# Reading a nanobody interface on a C6 domain

The starting design was a 122-residue nanobody that laid its CDR3 loop along a strand of its target, a C6 domain-containing protein from Strongyloidea. Every structure and outcome described here was computed, and none was measured.

Target sequence: MSTLILLLSFLVYSVNTLPPKGCTSCLMVPVERHPHSGGFEVQKVIDAKGCFTQRLKCRGNKPNADTFVQFNQGSSGFLAHGEQEVKLECTNDGQWQFAHSGSESITVESMACLST

Starting nanobody: EVQLVESGGGLVQPGRSLTLSCAASGFPFSNAFMGWYRQAPGKQRELVALIYGSRTIYADSVKGRFTISRDNAKNSIYLQMNSLRPEDTALYYCAKNDTKPSGNILMFYNYWGQGTQVTVSS

This is the structural model for those sequences.
Amino acid sequence: MSTLILLLSFLVYSVNTLPPKGCTSCLMVPVERHPHSGGFEVQKVIDAKGCFTQRLKCRGNKPNADTFVQFNQGSSGFLAHGEQEVKLECTNDGQWQFAHSGSESITVESMACLST
Amino acid sequence: EVQLVESGGGLVQPGRSLTLSCAASGFPFSNAFMGWYRQAPGKQRELVALIYGSRTIYADSVKGRFTISRDNAKNSIYLQMNSLRPEDTALYYCAKNDTKPSGNILMFYNYWGQGTQVTVSS
Repeated sequence: MSTLILLLSFLVYSVNTLPPKGCTSCLMVPVERHPHSGGFEVQKVIDAKGCFTQRLKCRGNKPNADTFVQFNQGSSGFLAHGEQEVKLECTNDGQWQFAHSGSESITVESMACLST
Repeated sequence: EVQLVESGGGLVQPGRSLTLSCAASGFPFSNAFMGWYRQAPGKQRELVALIYGSRTIYADSVKGRFTISRDNAKNSIYLQMNSLRPEDTALYYCAKNDTKPSGNILMFYNYWGQGTQVTVSS
């Protein structure tokens, strides 16, 4: 397995090791604390394309409580009966975006998990 | 143009009641997803109550004391606040949600009024 295979591997690695891709430049979205915030977990993970993703699991404060994941201090979000999870994707422009099936992406600058 | 005009705020003593009103225009009002949020000084805005169709949802801190209602003939929602406490002191915002259902989850985008101040003090 010759010099050509090593050169091809080097080119691939060189492209992948150049300055961080825009989609790996996102900082963690802050999760804001509120009175009666629900239980939450936040994880940052690298997806199959090598881009950052961020997940928030939002759990109610009691069984069957409603949960509200709010984006950008309540400008948008999701209401669910019970626990929910949202996933953000880091764009090539270094922005966290939420994409819901069949709707426009939301640029997310902050999140909160609230429970009733 | 969506317009939301809150009214009914004021200074009240603990234990008393107050009714907030929100007059809405610029969108189909019947069954619109709407709500009340509040923001206390130095704190983040928080949900108080939501109304969608015939369903109502309350934050735990106000459940049993506050009641949201809708009057489609007047294009208005109301927040009846009973047994007021000093921690209910806040600027109260009427909100209108643009919603898109997806299964049992509602995505929403809020439009806000200017708010009406409620102060509960001895």

Numbering runs sequentially along each chain, not by an antibody scheme. In the nanobody's CDR3, L106, F108 and N110 made backbone hydrogen bonds with target L79, G77 and S75, while I105, M107 and F108 gathered around target F78. Nearby, framework L47 and CDR2 residue L50 rested on target F68, and the rest of CDR2 reached target D66, H81 and T116. Each trial mutated the nanobody and was compared with the running best, initially this design.

## 1. R55F and Y109F

R55 in CDR2 lay against target H81 and hydrogen-bonded to it, while Y109 in CDR3 touched target S76 and I106. Changing both to phenylalanine was predicted to impair binding, and the start remained the running best. The variant had no reliable pose. Both positions lost polar groups, but their effects could not be separated.

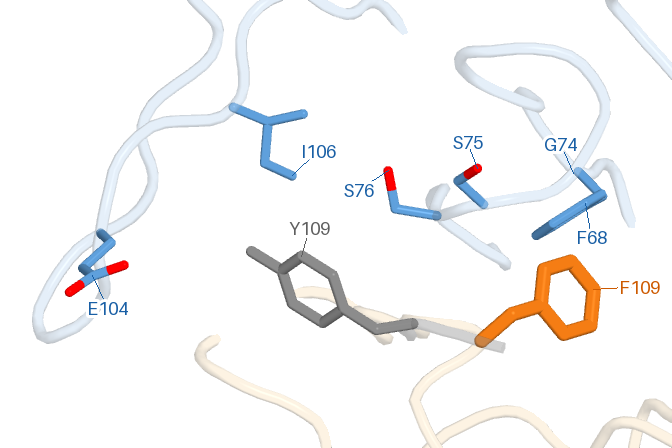
Y109F near target S76 and I106, with the old side chain gray, the new one orange and target residues blue. Dashes in these pictures mark polar contacts in a single prediction; only those that persist from model to model count as bonds in the text.

## 2. I57R and K100Q

I57 in CDR2 rested on target D66 and T116, whereas K100 in CDR3 only grazed target G102 and S103. This pair of mutations was computed to be unfavorable and was dropped. Arginine might seem a natural partner for the target's aspartate, but no dependable pose emerged to support a salt bridge.

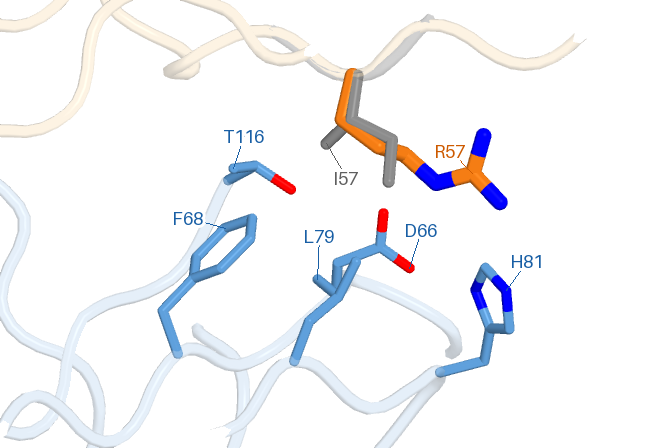
I57R overlaid on the earlier design's pose, near target D66, F68 and T116.

## 3. I57S

Here serine alone replaced the isoleucine that touched target D66 and T116. The mutation was predicted to destabilize the complex and was not kept. Although the new geometry was uncertain, this single change suggested that the position benefited from a sizeable nonpolar side chain.

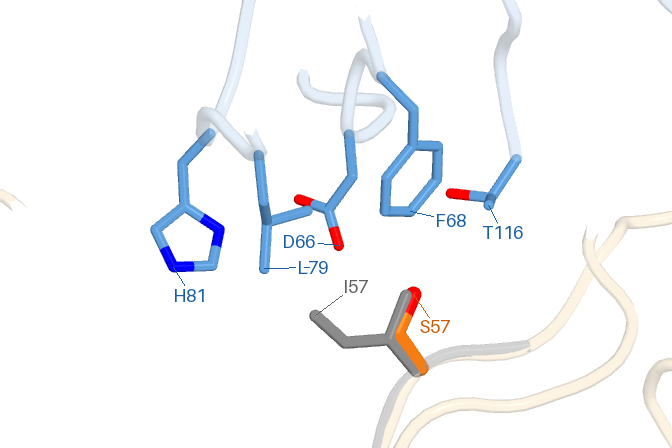
I57S overlaid on the earlier design's pose, beside target D66 and T116.

## 4. M107L and Y109D

In CDR3, M107 contacted target F78 and H100, and Y109 covered target S76 and I106. Together, leucine and aspartate were predicted to diminish binding, so the running best stood. The variant could not be placed with confidence. A charge beside the target's nonpolar I106 may have been costly, as may the loss of methionine's flexible reach.

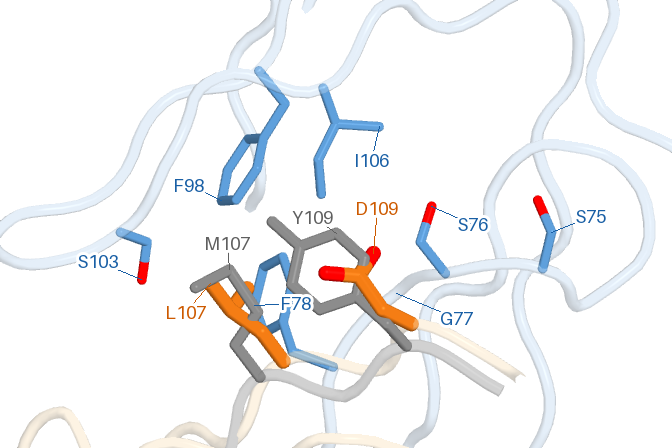
M107L and Y109D with target S76, F78, F98 and I106.

## 5. L50G and N110S

L50 in CDR2 leaned on target F68, and N110 in CDR3 hydrogen-bonded to the backbone of target G74 and S75. Predicted binding was essentially unchanged, and neither mutation was retained.

S110 preserved those bonds and settled against target S75, while G50 made no lasting contact. Elsewhere, nanobody F33 met target F68, R45 bonded to target Q73, and R55 reached target D66. Such gains may have offset the missing leucine.

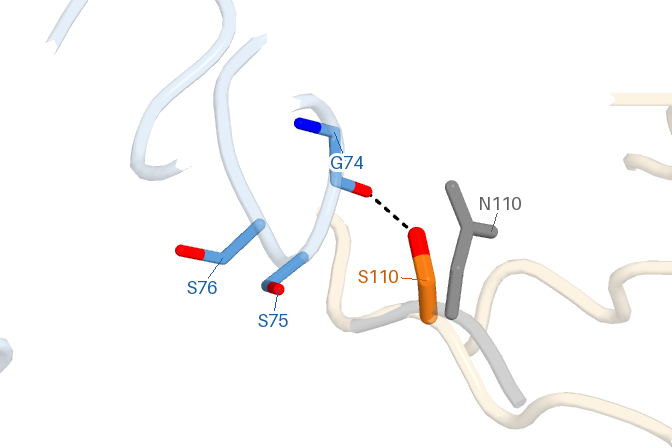
N110S beside target G74, S75 and S76.

## 6. I57R and T99V

Arginine again replaced the isoleucine on target D66 and T116, now alongside a mutation of CDR3 residue T99, which had no steady target partner. The combination was predicted to impair binding and was set aside. No trustworthy pose resulted, but the mutation shared with trial 2 made I57R the likelier cause.

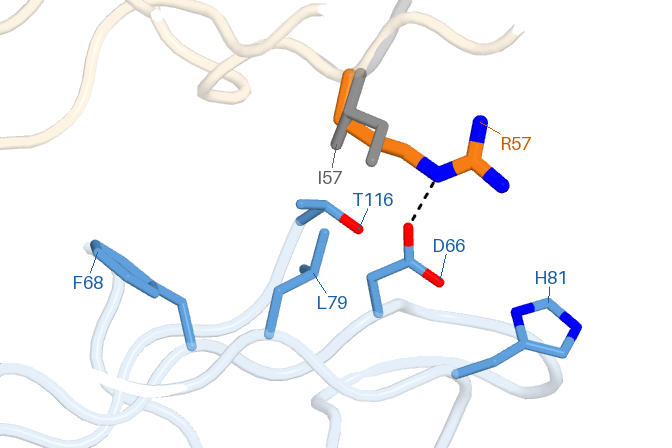
I57R among target D66, F68, L79 and T116.

## 7. R55H

This trial changed only the CDR2 arginine that bonded to and lay against target H81. Histidine was computed to be unfavorable, and arginine stayed. Being shorter and mostly neutral, histidine may have fitted this site poorly, though the pose was too uncertain to show how.

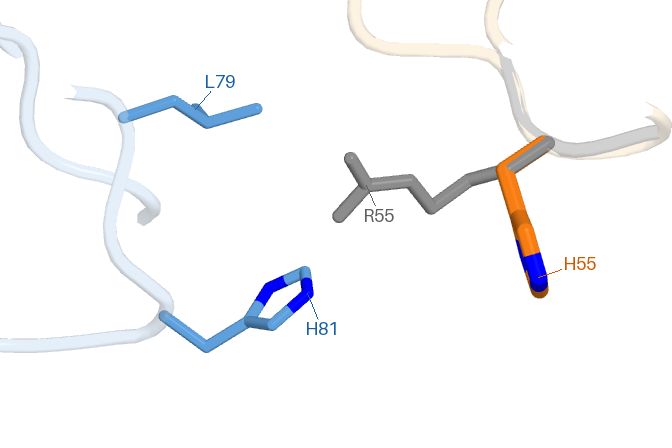
R55H overlaid on the earlier design's pose, near target L79 and H81.

## 8. I57K and L106M

I57 touched target D66 and T116, while L106 in CDR3 paired its backbone with target L79. The two mutations were predicted to destabilize the complex and were discarded. There was no reliable pose to inspect. Since methionine can make the same backbone bond as leucine, suspicion again fell on a charged side chain at position 57.

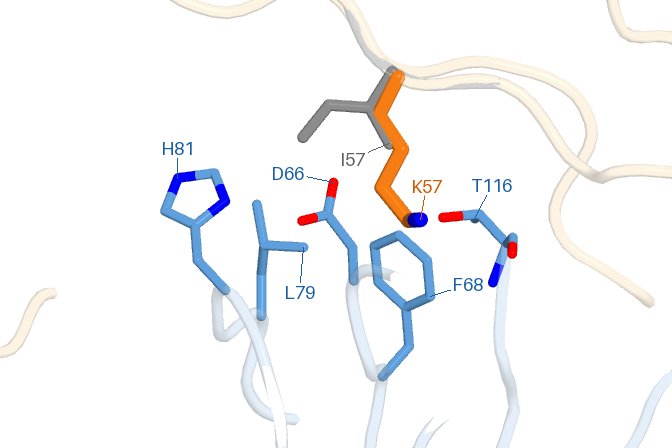
I57K overlaid on the earlier design's pose, with target D66, F68 and T116.

## 9. R55N and I105V

R55 engaged target H81, and I105 in CDR3 sat on target F78 and A80. With asparagine and valine in their places, computed binding stayed about level, as did the running best.

N55 had no persistent contact, while V105 touched target F78, L79 and A80. Either the bond to target H81 was dispensable or valine compensated for it, so losing that bond may not explain the earlier results at position 55.

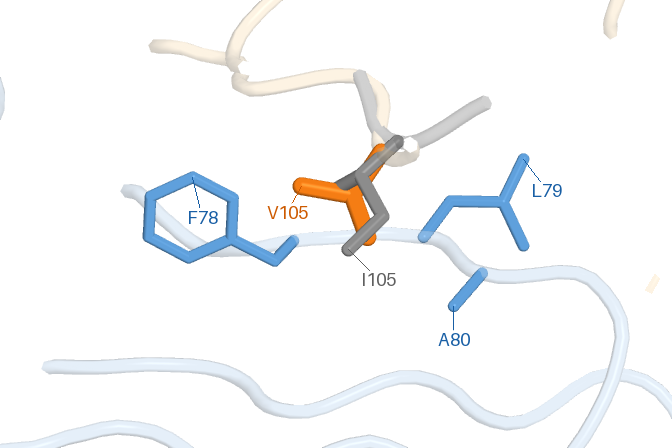
I105V next to target F78, L79 and A80.

## 10. I105S

The same isoleucine, lying on target F78 and A80, became serine. This mutation was predicted to improve binding, and the variant became the running best.

S105 touched only target A80. Nanobody S102 gained contact with target F78, while framework Q44 lost target E32. A small polar residue may have let the loop settle differently, but the contacts did not clearly explain the gain.

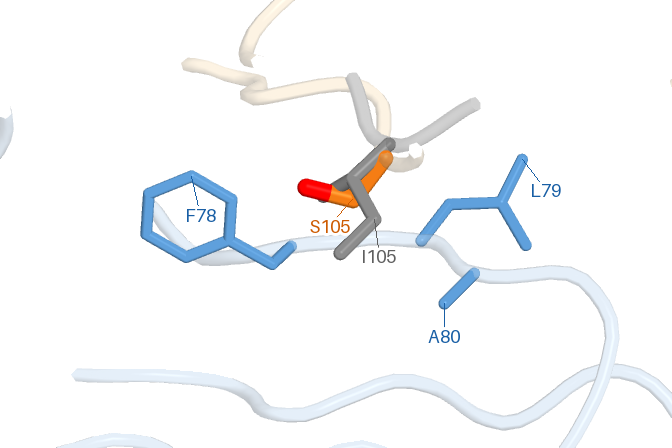
I105S with target F78, L79 and A80.

## 11. S102Y and N110T

In CDR3, S102 now touched target F78 and H100, and N110 held the backbone of target G74 and S75. The pair of mutations was predicted to boost binding greatly, and both were carried forward with I105S.

Y102 spread across target F78, F98 and H100, an aromatic patch well suited to a ring. T110 kept the earlier hydrogen bonds, added one to the backbone of target S75 and nestled against that residue. Framework R45 also gained bonds to target Q73 and S75. Either mutation, or both, could have driven the gain.

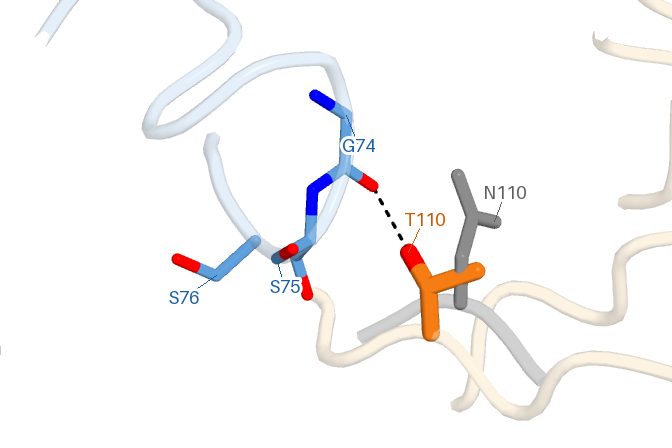
N110T alongside target G74, S75 and S76.

## 12. S105Y

S105, which contacted only target A80, was enlarged to tyrosine. The predicted stability of the complex hardly moved, so serine stayed. Y105 reached target F78, A80 and Q84 and bonded to the backbone of target E85, while nanobody I57 lost a contact with target F68. Extra contact here apparently brought no net benefit.

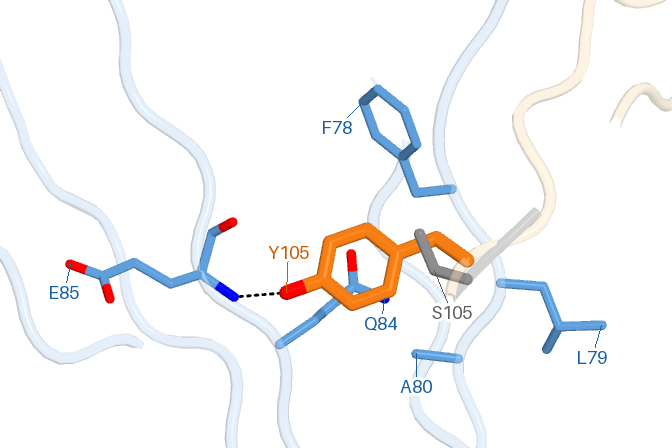
S105Y near target F78, A80, Q84 and E85.

## 13. Y102V and S105F

Y102 covered target F78, F98 and H100, and S105 touched target A80. Substituting valine and phenylalanine was predicted to diminish binding, and neither was kept.

V102 retained only target H100. F105 met target F78, A80 and Q84, and nanobody M107 gained target S103 and I106. Because a ring at 105 had been tolerated in trial 12, losing the ring at 102 was the more probable cause.

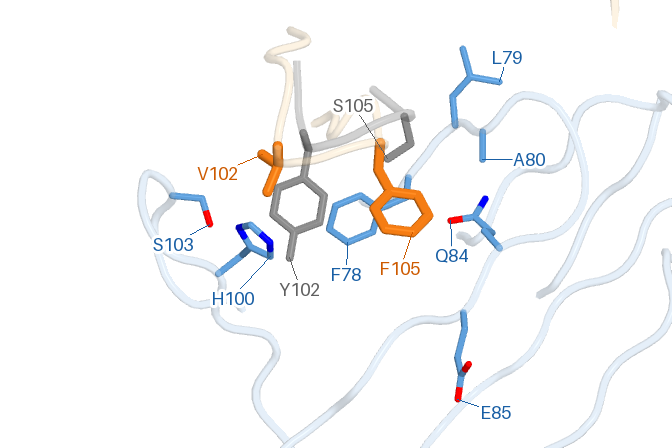
S105F and Y102V with target F78, A80, Q84 and H100.

## 14. T110L

T110 lay against target S75 and hydrogen-bonded to the backbone of target G74 and S75. Leucine here was computed to be strongly unfavorable, and threonine remained. No credible pose was found. Asparagine, serine and threonine are all compact and can hydrogen-bond through their side chains, so leucine probably removed a needed bond, crowded the strand, or both.

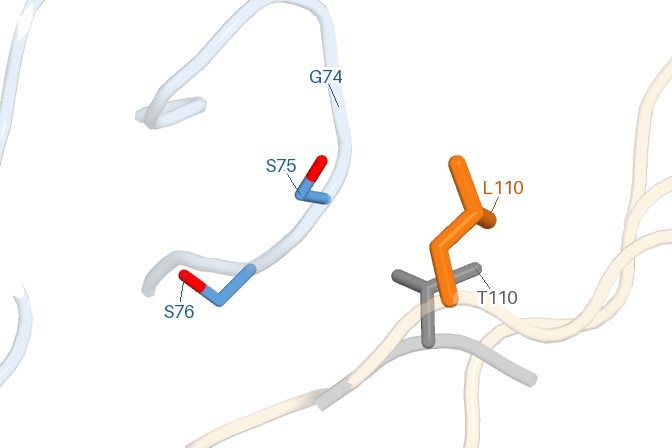
T110L beside target G74, S75 and S76.

## 15. Y52D

In the running best, CDR2 residue Y52 hydrogen-bonded to target D66 and rested on target F68 and L79. Aspartate was predicted to impair binding and was not adopted. D52 merely brushed target L79. The likely costs were the lost ring and hydrogen bond, perhaps with repulsion from target D66.

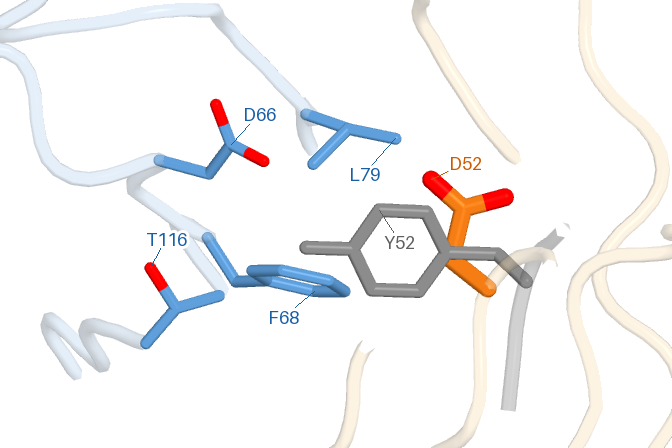
Y52D near target D66, F68 and L79.

## 16. I57L and N97L

By now I57 touched target F68 and T116, while N97 in CDR3 had no consistent target contact. Leucine at both positions was predicted to stabilize the complex, giving a new running best.

L57 lay on target S115 and T116, and L97 met target F68. Nanobody E46 gained target H34, while F33 lost target F68 and D60 lost target P35. Plausibly, L97 supplied a nonpolar partner for the target's ring while L57 preserved its site's hydrophobic character, but neither was tested alone.

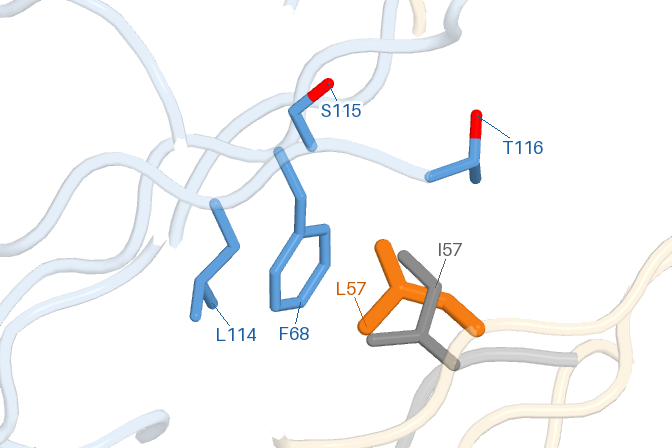
I57L with target F68, L114, S115 and T116.

## The overall best and what the target favored

The design from trial 16 ranked highest. Together, its mutations I57L, N97L, S102Y, I105S and N110T were predicted to improve binding greatly over the start.

Final nanobody: EVQLVESGGGLVQPGRSLTLSCAASGFPFSNAFMGWYRQAPGKQRELVALIYGSRTLYADSVKGRFTISRDNAKNSIYLQMNSLRPEDTALYYCAKLDTKPYGNSLMFYTYWGQGTQVTVSS

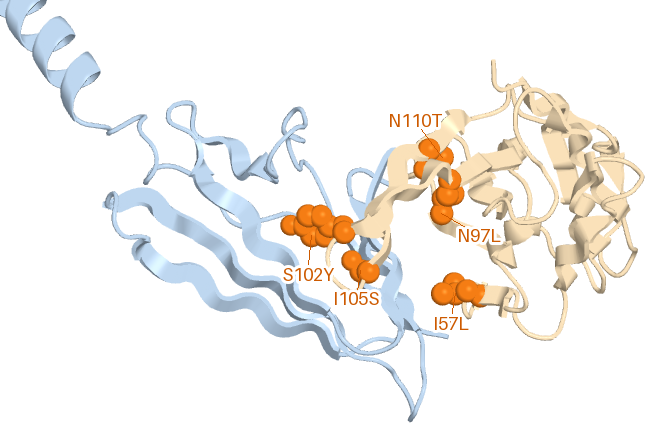
The whole final complex, with the target pale blue, the nanobody pale orange and side chains that differ from the start as orange spheres.

The predictions favored a CDR3 that paired with the target strand from S75 to L79 through the backbone of nanobody positions 106, 108 and 110. At 110 they favored a compact hydrogen-bonding side chain, threonine in the best design. They also pointed to an aromatic ring at 102, joining M107 over target F78, F98 and H100. At nanobody position 105, serine sufficed and tyrosine added no clear benefit.

Around target F68, L79 and T116, the predictions favored nonpolar coverage from the nanobody: isoleucine or leucine at 57, possibly leucine at 97, and tyrosine at 52, which also bonded to target D66. The clearest choices to avoid were leucine at 110, aspartate at 52, histidine at 55 and serine at 57. Paired mutations also argued against a positive charge at 57 and against giving up the ring at 102.